The starting design is a 69-residue minibinder that lays two helices against a mostly helical surface of its target, a hemerythrin-like domain-containing protein from Bacteroidota.

Target sequence: MNNPIHILLDEHAVLLKAVESSHMLQKVTDDTSYRNLLHDVILFFRNFTETYHHPKEEDFLYPLLRNRSENMNEKFIKEICDNHEDFKSLMADTENFYVSYNFKMLRSTFGAYLKLMKDHILRENTIVLSVAEQMLTQDELKSIAQHFKNLDEKNGEKEELIKNFKKISLQFA

Starting binder: EERRRRRFERRDLERMIDRLSSRFRRLLRRLRSSSGGSDDDREEELEDIFEVIEELQDAYRRLFALEDR

Structure prediction before any mutation:
């Protein structure tokens, strides 16, 4: 059974690479080229985070951390966990500006999404995943590892989504 | 000059985050080992942990502020 903390760290690494690649997209000055390239990029972030990554954290990891670290949850986890709603809001705004051809707001809103994603992942790695690694029992870790496996199998092709993004990112150069 | 100053400040913050992260992990291991101990000892350990969390959050805020400049 794969270590569930390592599963989340690996998915964070995928997202951090995607954020780094997307900074090259943000340098594309032609609005039409930018928008055309952005289409599949926002689909990647939305699908990867909403289908594979955030459900693992929201449905399985965070509830265990709240139960295990009840005295700590309100102060160190809450702000970081609340960022997931911020991502949904920024992505919804990005999609709205995409369909309305509002290039100025599209660029700024997606830029804010990328910045928030990087900030969230780095803080989550250092704080939330450290708590999980040190405080969760082996039985709890085995349980969430099984849930992570079931979620990935139920939803299908996580690796294909990653491969497609890497192909798309070659076009940003 | 400004670009060089930013790189130096970023590296300092990254090193600070590494040290704080190591201390945070040690404090968490101590808290785990002391489960079931006295309320006073556990409260003191939690206060140390909250302080390190605040320092980590401040370091990250400063790090990402450098990227906005």
């Amino acid at each position: 059974m794969n270590n569930p903390i390592h599963i989340l760290l690996d998915e964070h690494a995928v997202l951090l690479k995607a954020v780094e690649s997307s900074h090259m997209l943000q340098k594309v000055t032609d609005d039409t080229s930018y928008r055309n390239l952005l289409h599949d990029v926002i689909l990647f972030f939305r699908n990867f985070t909403e289908t594979y990554h955030h459900p693992k954290e929201e449905d399985f990891l965070y509830p265990l951390l709240r139960n295990r670290s009840e005295n700590m949850n309100e102060k160190f986890i809450k702000e970081i966990c609340d960022n997931h709603e911020d991502f949904k809001s920024l992505m919804a705004d990005t999609e709205n500006f995409y369909v309305s051809y509002n290039f100025k707001m599209l660029r700024s809103t997606f830029g804010a999404y990328l910045k928030l994603m990087k900030d969230h992942i780095l803080r989550e790695n250092t704080i939330v995943l450290s708590v999980a690694e040190q405080m969760l029992t082996q039985d709890e870790l085995k349980s969430i590892a099984q849930h992570f496996k079931n979620l990935d199998e139920k939803n299908g092709e996580k690796e294909e989504l990653i491969k497609n993004f890497k192909k798309i990112s070659l076009q940003f150069a | 000059e400004e670009r060089r100053r930013r790189r130096f400040e970023r590296r300092d913050l990254e090193r600070m985050i590494d040290r704080l992260s190591s201390r945070f992990r040690r404090l968490l291991r101590r808290l785990r080992s002391s489960s079931g101990g006295s309320d006073d000892d556990r409260e003191e350990e939690l206060e140390d942990i909250f302080e390190v969390i605040e320092e980590l959050q401040d370091a990250y805020r400063r790090l990402f502020a450098l990227e906005d400049r």

The binder's first helix covers target residues I127 to M135. Its second runs from the target's M72 and F76, past I127, to K115 and K118. All structures and binding effects here are computed estimates that only experiments could confirm. Each trial alters the parent, meaning the best design so far, and swaps always refer to binder residues.

## Trial 1: F24->L

F24, on the first helix, rests against the target's I127, S130 and V131. The F24->L variant is predicted to associate far less readily than the parent, and no reliable bound arrangement emerges. Leucine is hydrophobic too, but probably cannot fill the space of the ring.

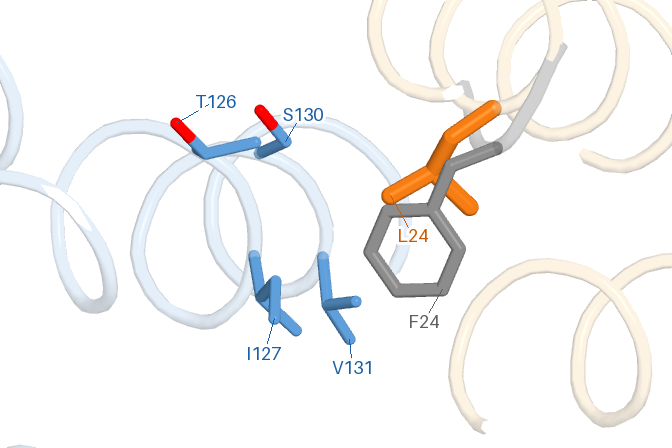
F24->L beside the target's I127, S130 and V131, with the old side chain gray, the new one orange and target residues blue. In every panel, a dashed line is a polar contact in that particular model; the text follows the consensus of the predictions, so the two can differ.

## Trial 2: L28->V, F50->R, F64->A

L28 contacts the target's S130, V131 and Q134, F50 meets M72, and F64 lies along K115, K118, D119 and L122. Grafting these swaps onto the parent greatly loosens its predicted grip, leaving its placement uncertain. Nonpolar surface is lost at three sites, so none can be blamed alone.

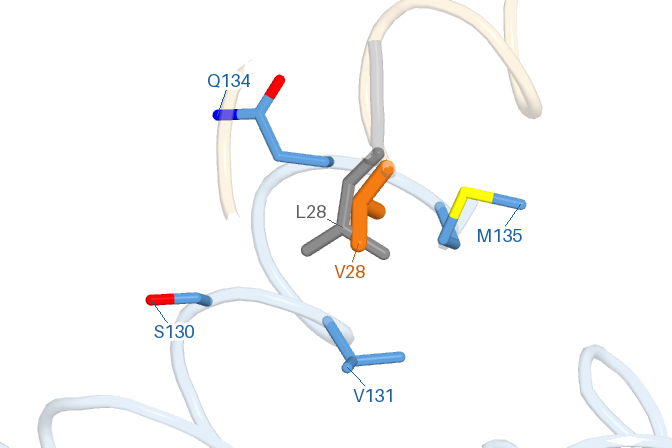
L28->V with the target's S130, V131, Q134 and M135.

## Trial 3: L28->M

Here only L28 changes, over the target's S130, V131 and Q134. Scoring L28->M suggests poorer binding. The modelled binder shifts, bringing M28 against the target's D86 and L90. Flexible methionine may hold the original site less well than branched leucine.

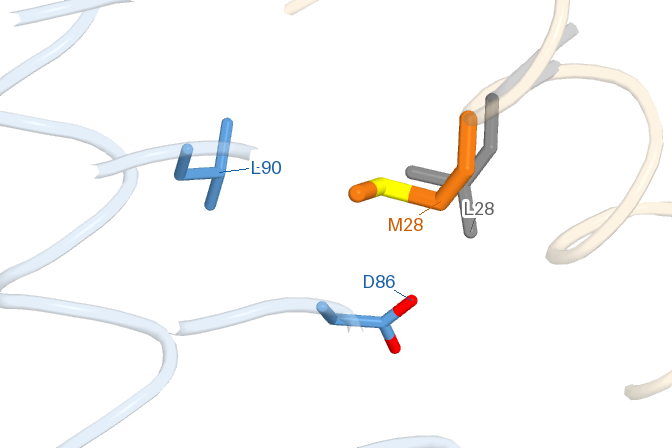
L28->M with the target's D86 and L90.

## Trial 4: F24->V, I49->M, F50->Q

F24 covers the target's I127, S130 and V131, while I49 grazes M72 and F50 leans on it. The variant is predicted to associate much less readily and has no dependable docking position. Losing two rings is a plausible cause, though the swaps cannot be separated.

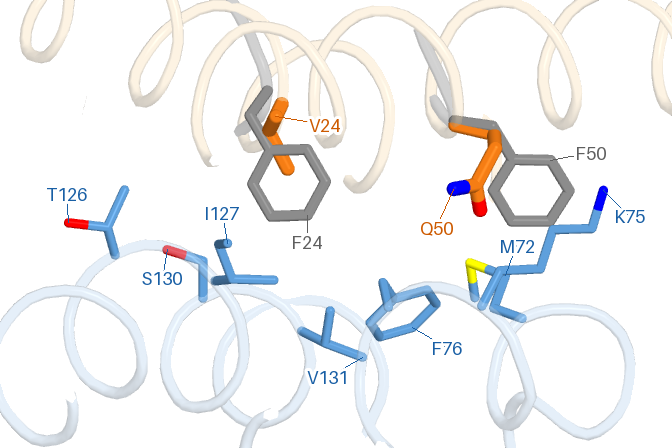
F50->Q and F24->V with target residues including M72, F76, I127 and V131.

## Trial 5: F50->Y

F50, on the second helix, sits against M72 in a target loop. Adding a hydroxyl through F50->Y sharply loosens the predicted grip, and the complex becomes uncertain. The hydroxyl may crowd the site or be buried without a hydrogen-bond partner.

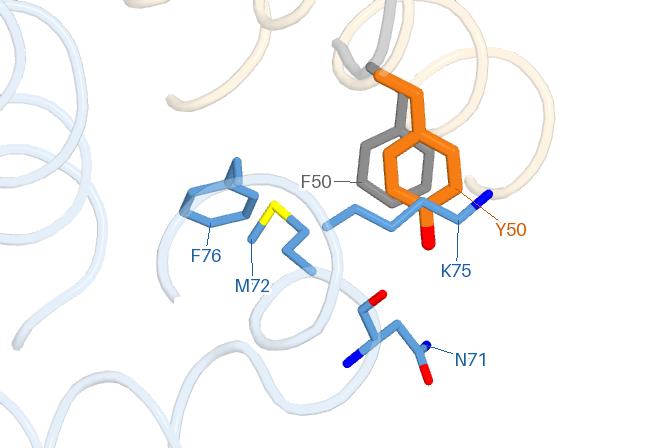
F50->Y with the target's N71, M72, K75 and F76.

## Trial 6: I49->S

I49 only brushes the target's M72. Scoring I49->S suggests far poorer binding, with no trustworthy arrangement. So light a contact does not explain this. Isoleucine may help hold the binder's helices together, which small, polar serine would do poorly.

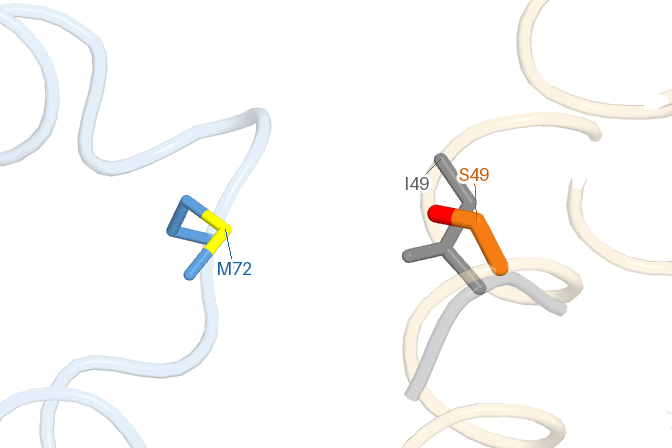
I49->S near the target's M72.

## Trial 7: F50->L

This swap trades the ring resting on the target's M72 for a smaller aliphatic group. The variant is expected to associate far less readily, and its position is unresolved. Taken with tyrosine, this implies that the site needs phenylalanine's particular shape as well as its nonpolar character.

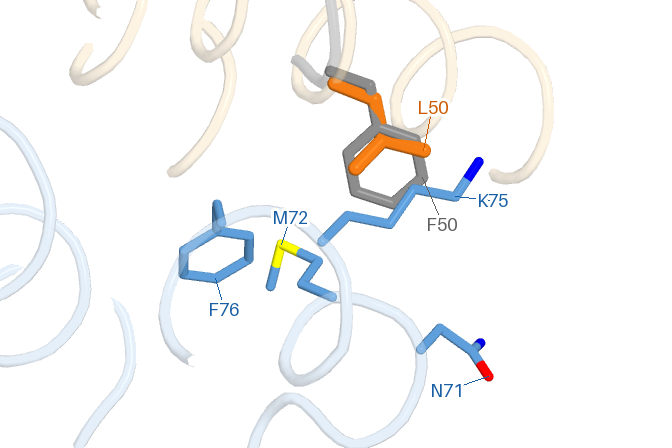
F50->L with the target's N71, M72, K75 and F76.

## Trial 8: R29->L, L31->I, Y60->T

R29 touches the target's Q134, and L31 touches M135. Y60 lies across L122, R123 and T126, hydrogen bonding to the L122 backbone and to T126. Grafting on all three swaps greatly weakens the predicted grip and yields no convincing complex. Threonine cannot span the ring's patch, but the other swaps may also contribute.

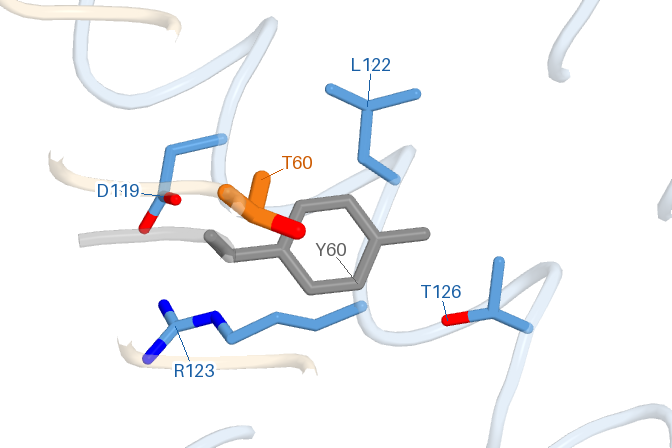
Y60->T with the target's D119, L122, R123 and T126.

## Trial 9: L46->I, I49->Y, Y60->F

L46 and I49 both skim the target's M72, and Y60 makes its packing contacts and hydrogen bonds around L122 and T126. Scoring this combination suggests poorer binding. The binder repositions: I46 meets the target's S108, Y49 contacts A112 and hydrogen bonds to its backbone, and F60 meets F76, E79 and R123. With the whole interface moved, no single swap can be judged.

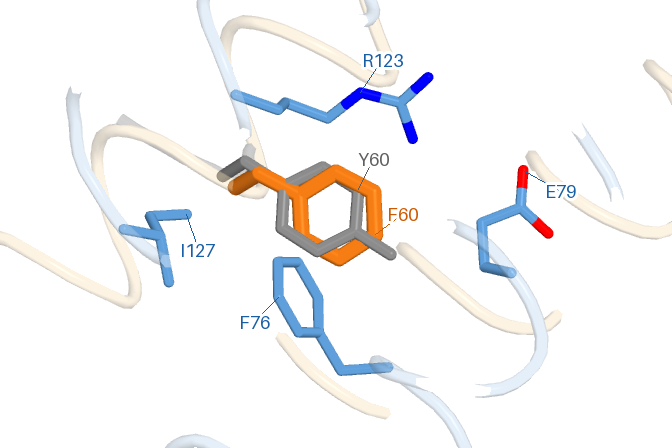
Y60->F with the target's F76, E79, R123 and I127.

## Trial 10: R29->K

R29 lies against the target's Q134. The R29->K variant is predicted to associate less readily than the parent. Lysine keeps the charge but hardly reaches Q134, so arginine's length and broad, flat tip probably matter.

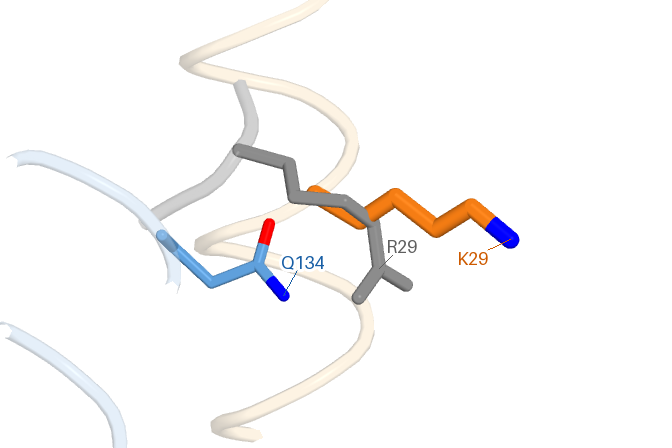
R29->K with the target's Q134.

## Trial 11: S21->K, F24->I, L28->V

S21 lightly touches the target's T126, while F24 and L28 together cover I127, S130, V131 and Q134. These swaps severely loosen the predicted grip, and no clear binding mode remains. Isoleucine and valine are smaller than the residues they replace and less suited to helices, which may undermine this face. The lysine's share is unknown.

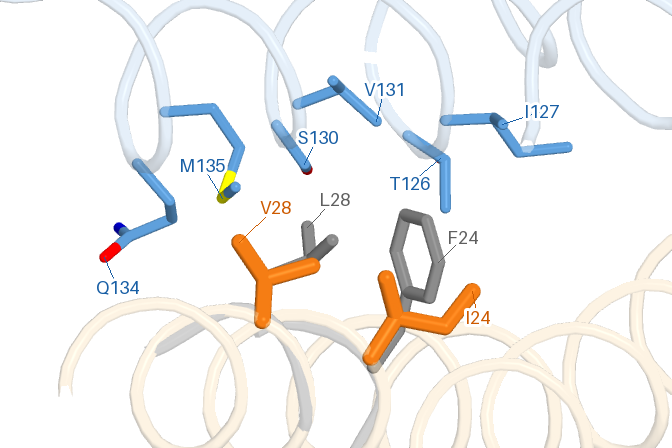
L28->V and F24->I with target residues including I127, S130, V131 and Q134.

## Trial 12: S21->V, F24->Y, E67->K

S21 grazes the target's T126, F24 sits on I127, S130 and V131, and E67 forms a salt bridge with K118. Scoring the three swaps suggests much poorer binding, without a reliable placement. Likely liabilities are a hydroxyl in a largely nonpolar patch and a positive charge facing K118, though neither is tested alone.

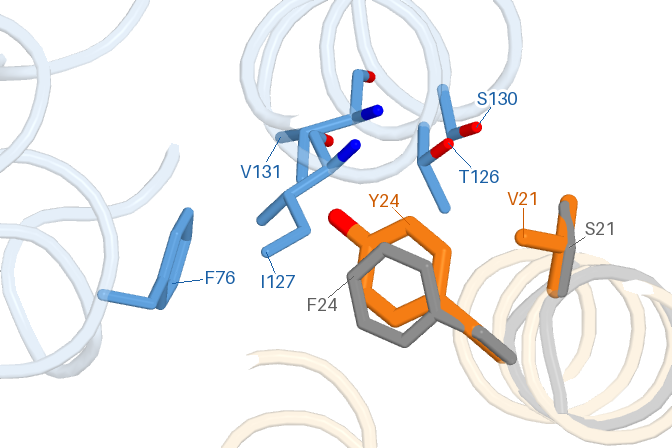
F24->Y and S21->V with target residues including T126, I127, S130 and V131.

## Trial 13: R25->I

R25, on the first helix, makes only glancing contact with the target's S130 and Q134. The R25->I variant is predicted to associate more readily and becomes the parent. I25 touches the same residues just as lightly, but the binder's R29 gains a hydrogen bond to Q134. Removing a neighboring positive charge may let R29 settle, since the contacts of I25 itself explain little.

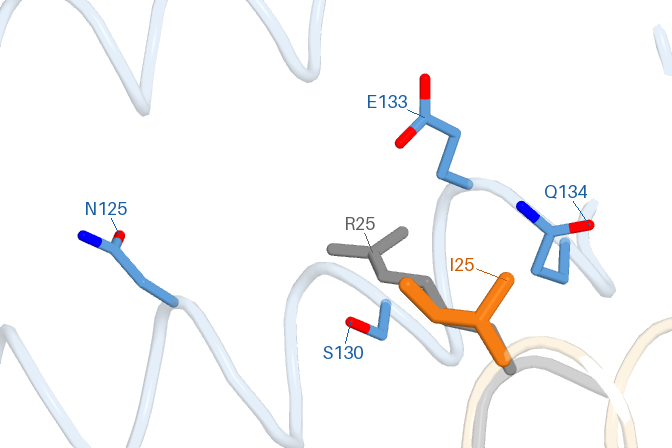
R25->I with the target's N125, S130, E133 and Q134.

## Trial 14: L28->P, L46->Y, F50->Q

In the new parent, L28 contacts the target's S130, V131, Q134 and M135, L46 has no consistent partner, and F50 meets N71 and M72. Grafting on these swaps greatly loosens the predicted grip and leaves the complex ill defined. Proline tends to break helices and glutamine removes the ring at position 50, so either could be responsible, as could Y46.

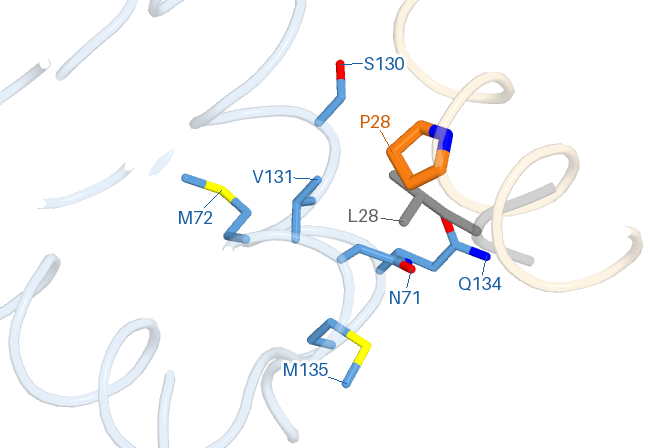
L28->P with target residues including S130, V131, Q134 and M135.

## Trial 15: I53->V, Q57->H, D68->Y

I53 contacts the target's F76, Q57 contacts I127, and D68 forms a salt bridge with K115. Scoring this set suggests far poorer binding, with no credible docked structure. A shorter side chain at F76, a stiffer one at I127 and a lost charge pair could all contribute.

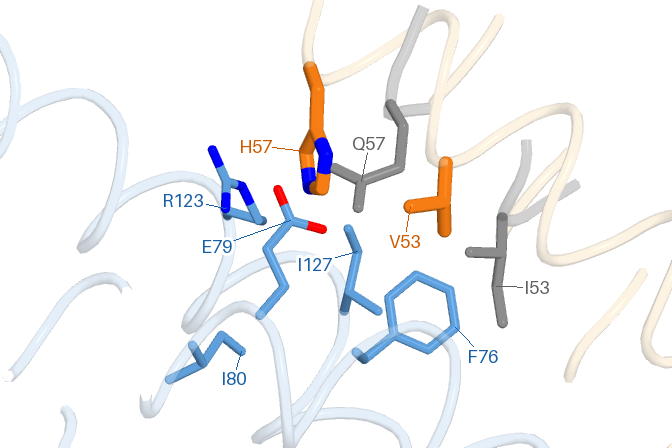
Q57->H and I53->V with target residues including F76, E79 and I127.

## Trial 16: E54->D

E54 just brushes the target's F76. The E54->D variant is predicted to associate about as readily as the parent, so the swap is not carried forward. D54 has no lasting target contact, while the binder's Q57 gains a hydrogen bond to E79. Shortening a peripheral acid seems to matter little.

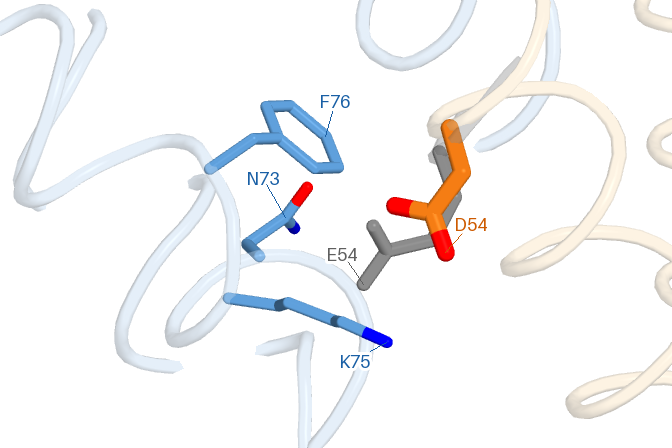
E54->D with the target's N73, K75 and F76.

## Trial 17: S21->H, E54->D, Y60->F

S21 and E54 lightly touch the target's T126 and F76, respectively. Y60 covers L122, R123 and T126 and hydrogen bonds to the L122 backbone and T126. Grafting these swaps onto the parent improves its predicted grip, and all three are kept.

H21 rests on T126 and hydrogen bonds to its backbone and to S130. F60 keeps the ring's packing without the hydroxyl's bonds, and D54 grazes N73. Elsewhere, the binder's I25 sits more closely on S130 and Q134, and Q57 bonds to E79. Histidine's added reach is an appealing explanation, and E54->D alone was neutral, but the credit cannot be assigned to one swap.

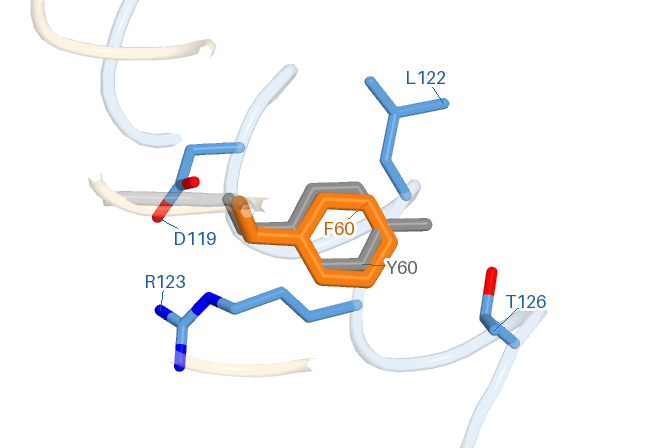
Y60->F with the target's D119, L122, R123 and T126.

## What the target wants

The best design carries S21->H, R25->I, E54->D and Y60->F. It is predicted to bind far better than the start, through a confidently modelled interface.

Final binder: EERRRRRFERRDLERMIDRLHSRFIRLLRRLRSSSGGSDDDREEELEDIFEVIDELQDAFRRLFALEDR

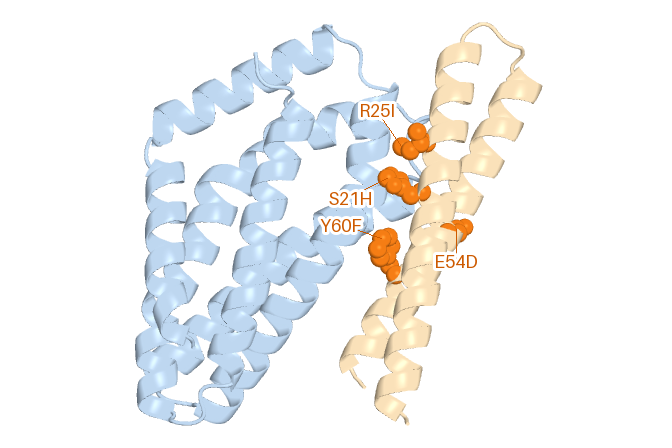
The final complex, with the target pale blue, the binder pale orange and side chains that differ from the start as orange spheres.

The predictions favor a closely fitted nonpolar center: binder F24 and L28 on the target's I127 to M135 stretch, and F50 on M72. Single swaps at each are unfavorable, even conservative ones, and I49 also seems to need hydrophobic bulk. Binder L31 on M135, I53 on F76, L56 on T126 and I127, and F64 near D119 extend the packing, though none is tested alone. At position 60, a ring over L122, R123 and T126 appears to be enough without a hydroxyl.

Around this center, the predictions favor isoleucine over arginine at position 25 and arginine over lysine at 29. The best model also has polar side chains that reach a target partner: H21 to T126 and S130, Q57 to E79, R32 to the Q134 backbone, and the acids E67 and D68 to K118 and K115. The computed results argue against shrinking the central side chains or making them polar, and suggest caution with proline in a helix or a positive charge facing the target's lysines.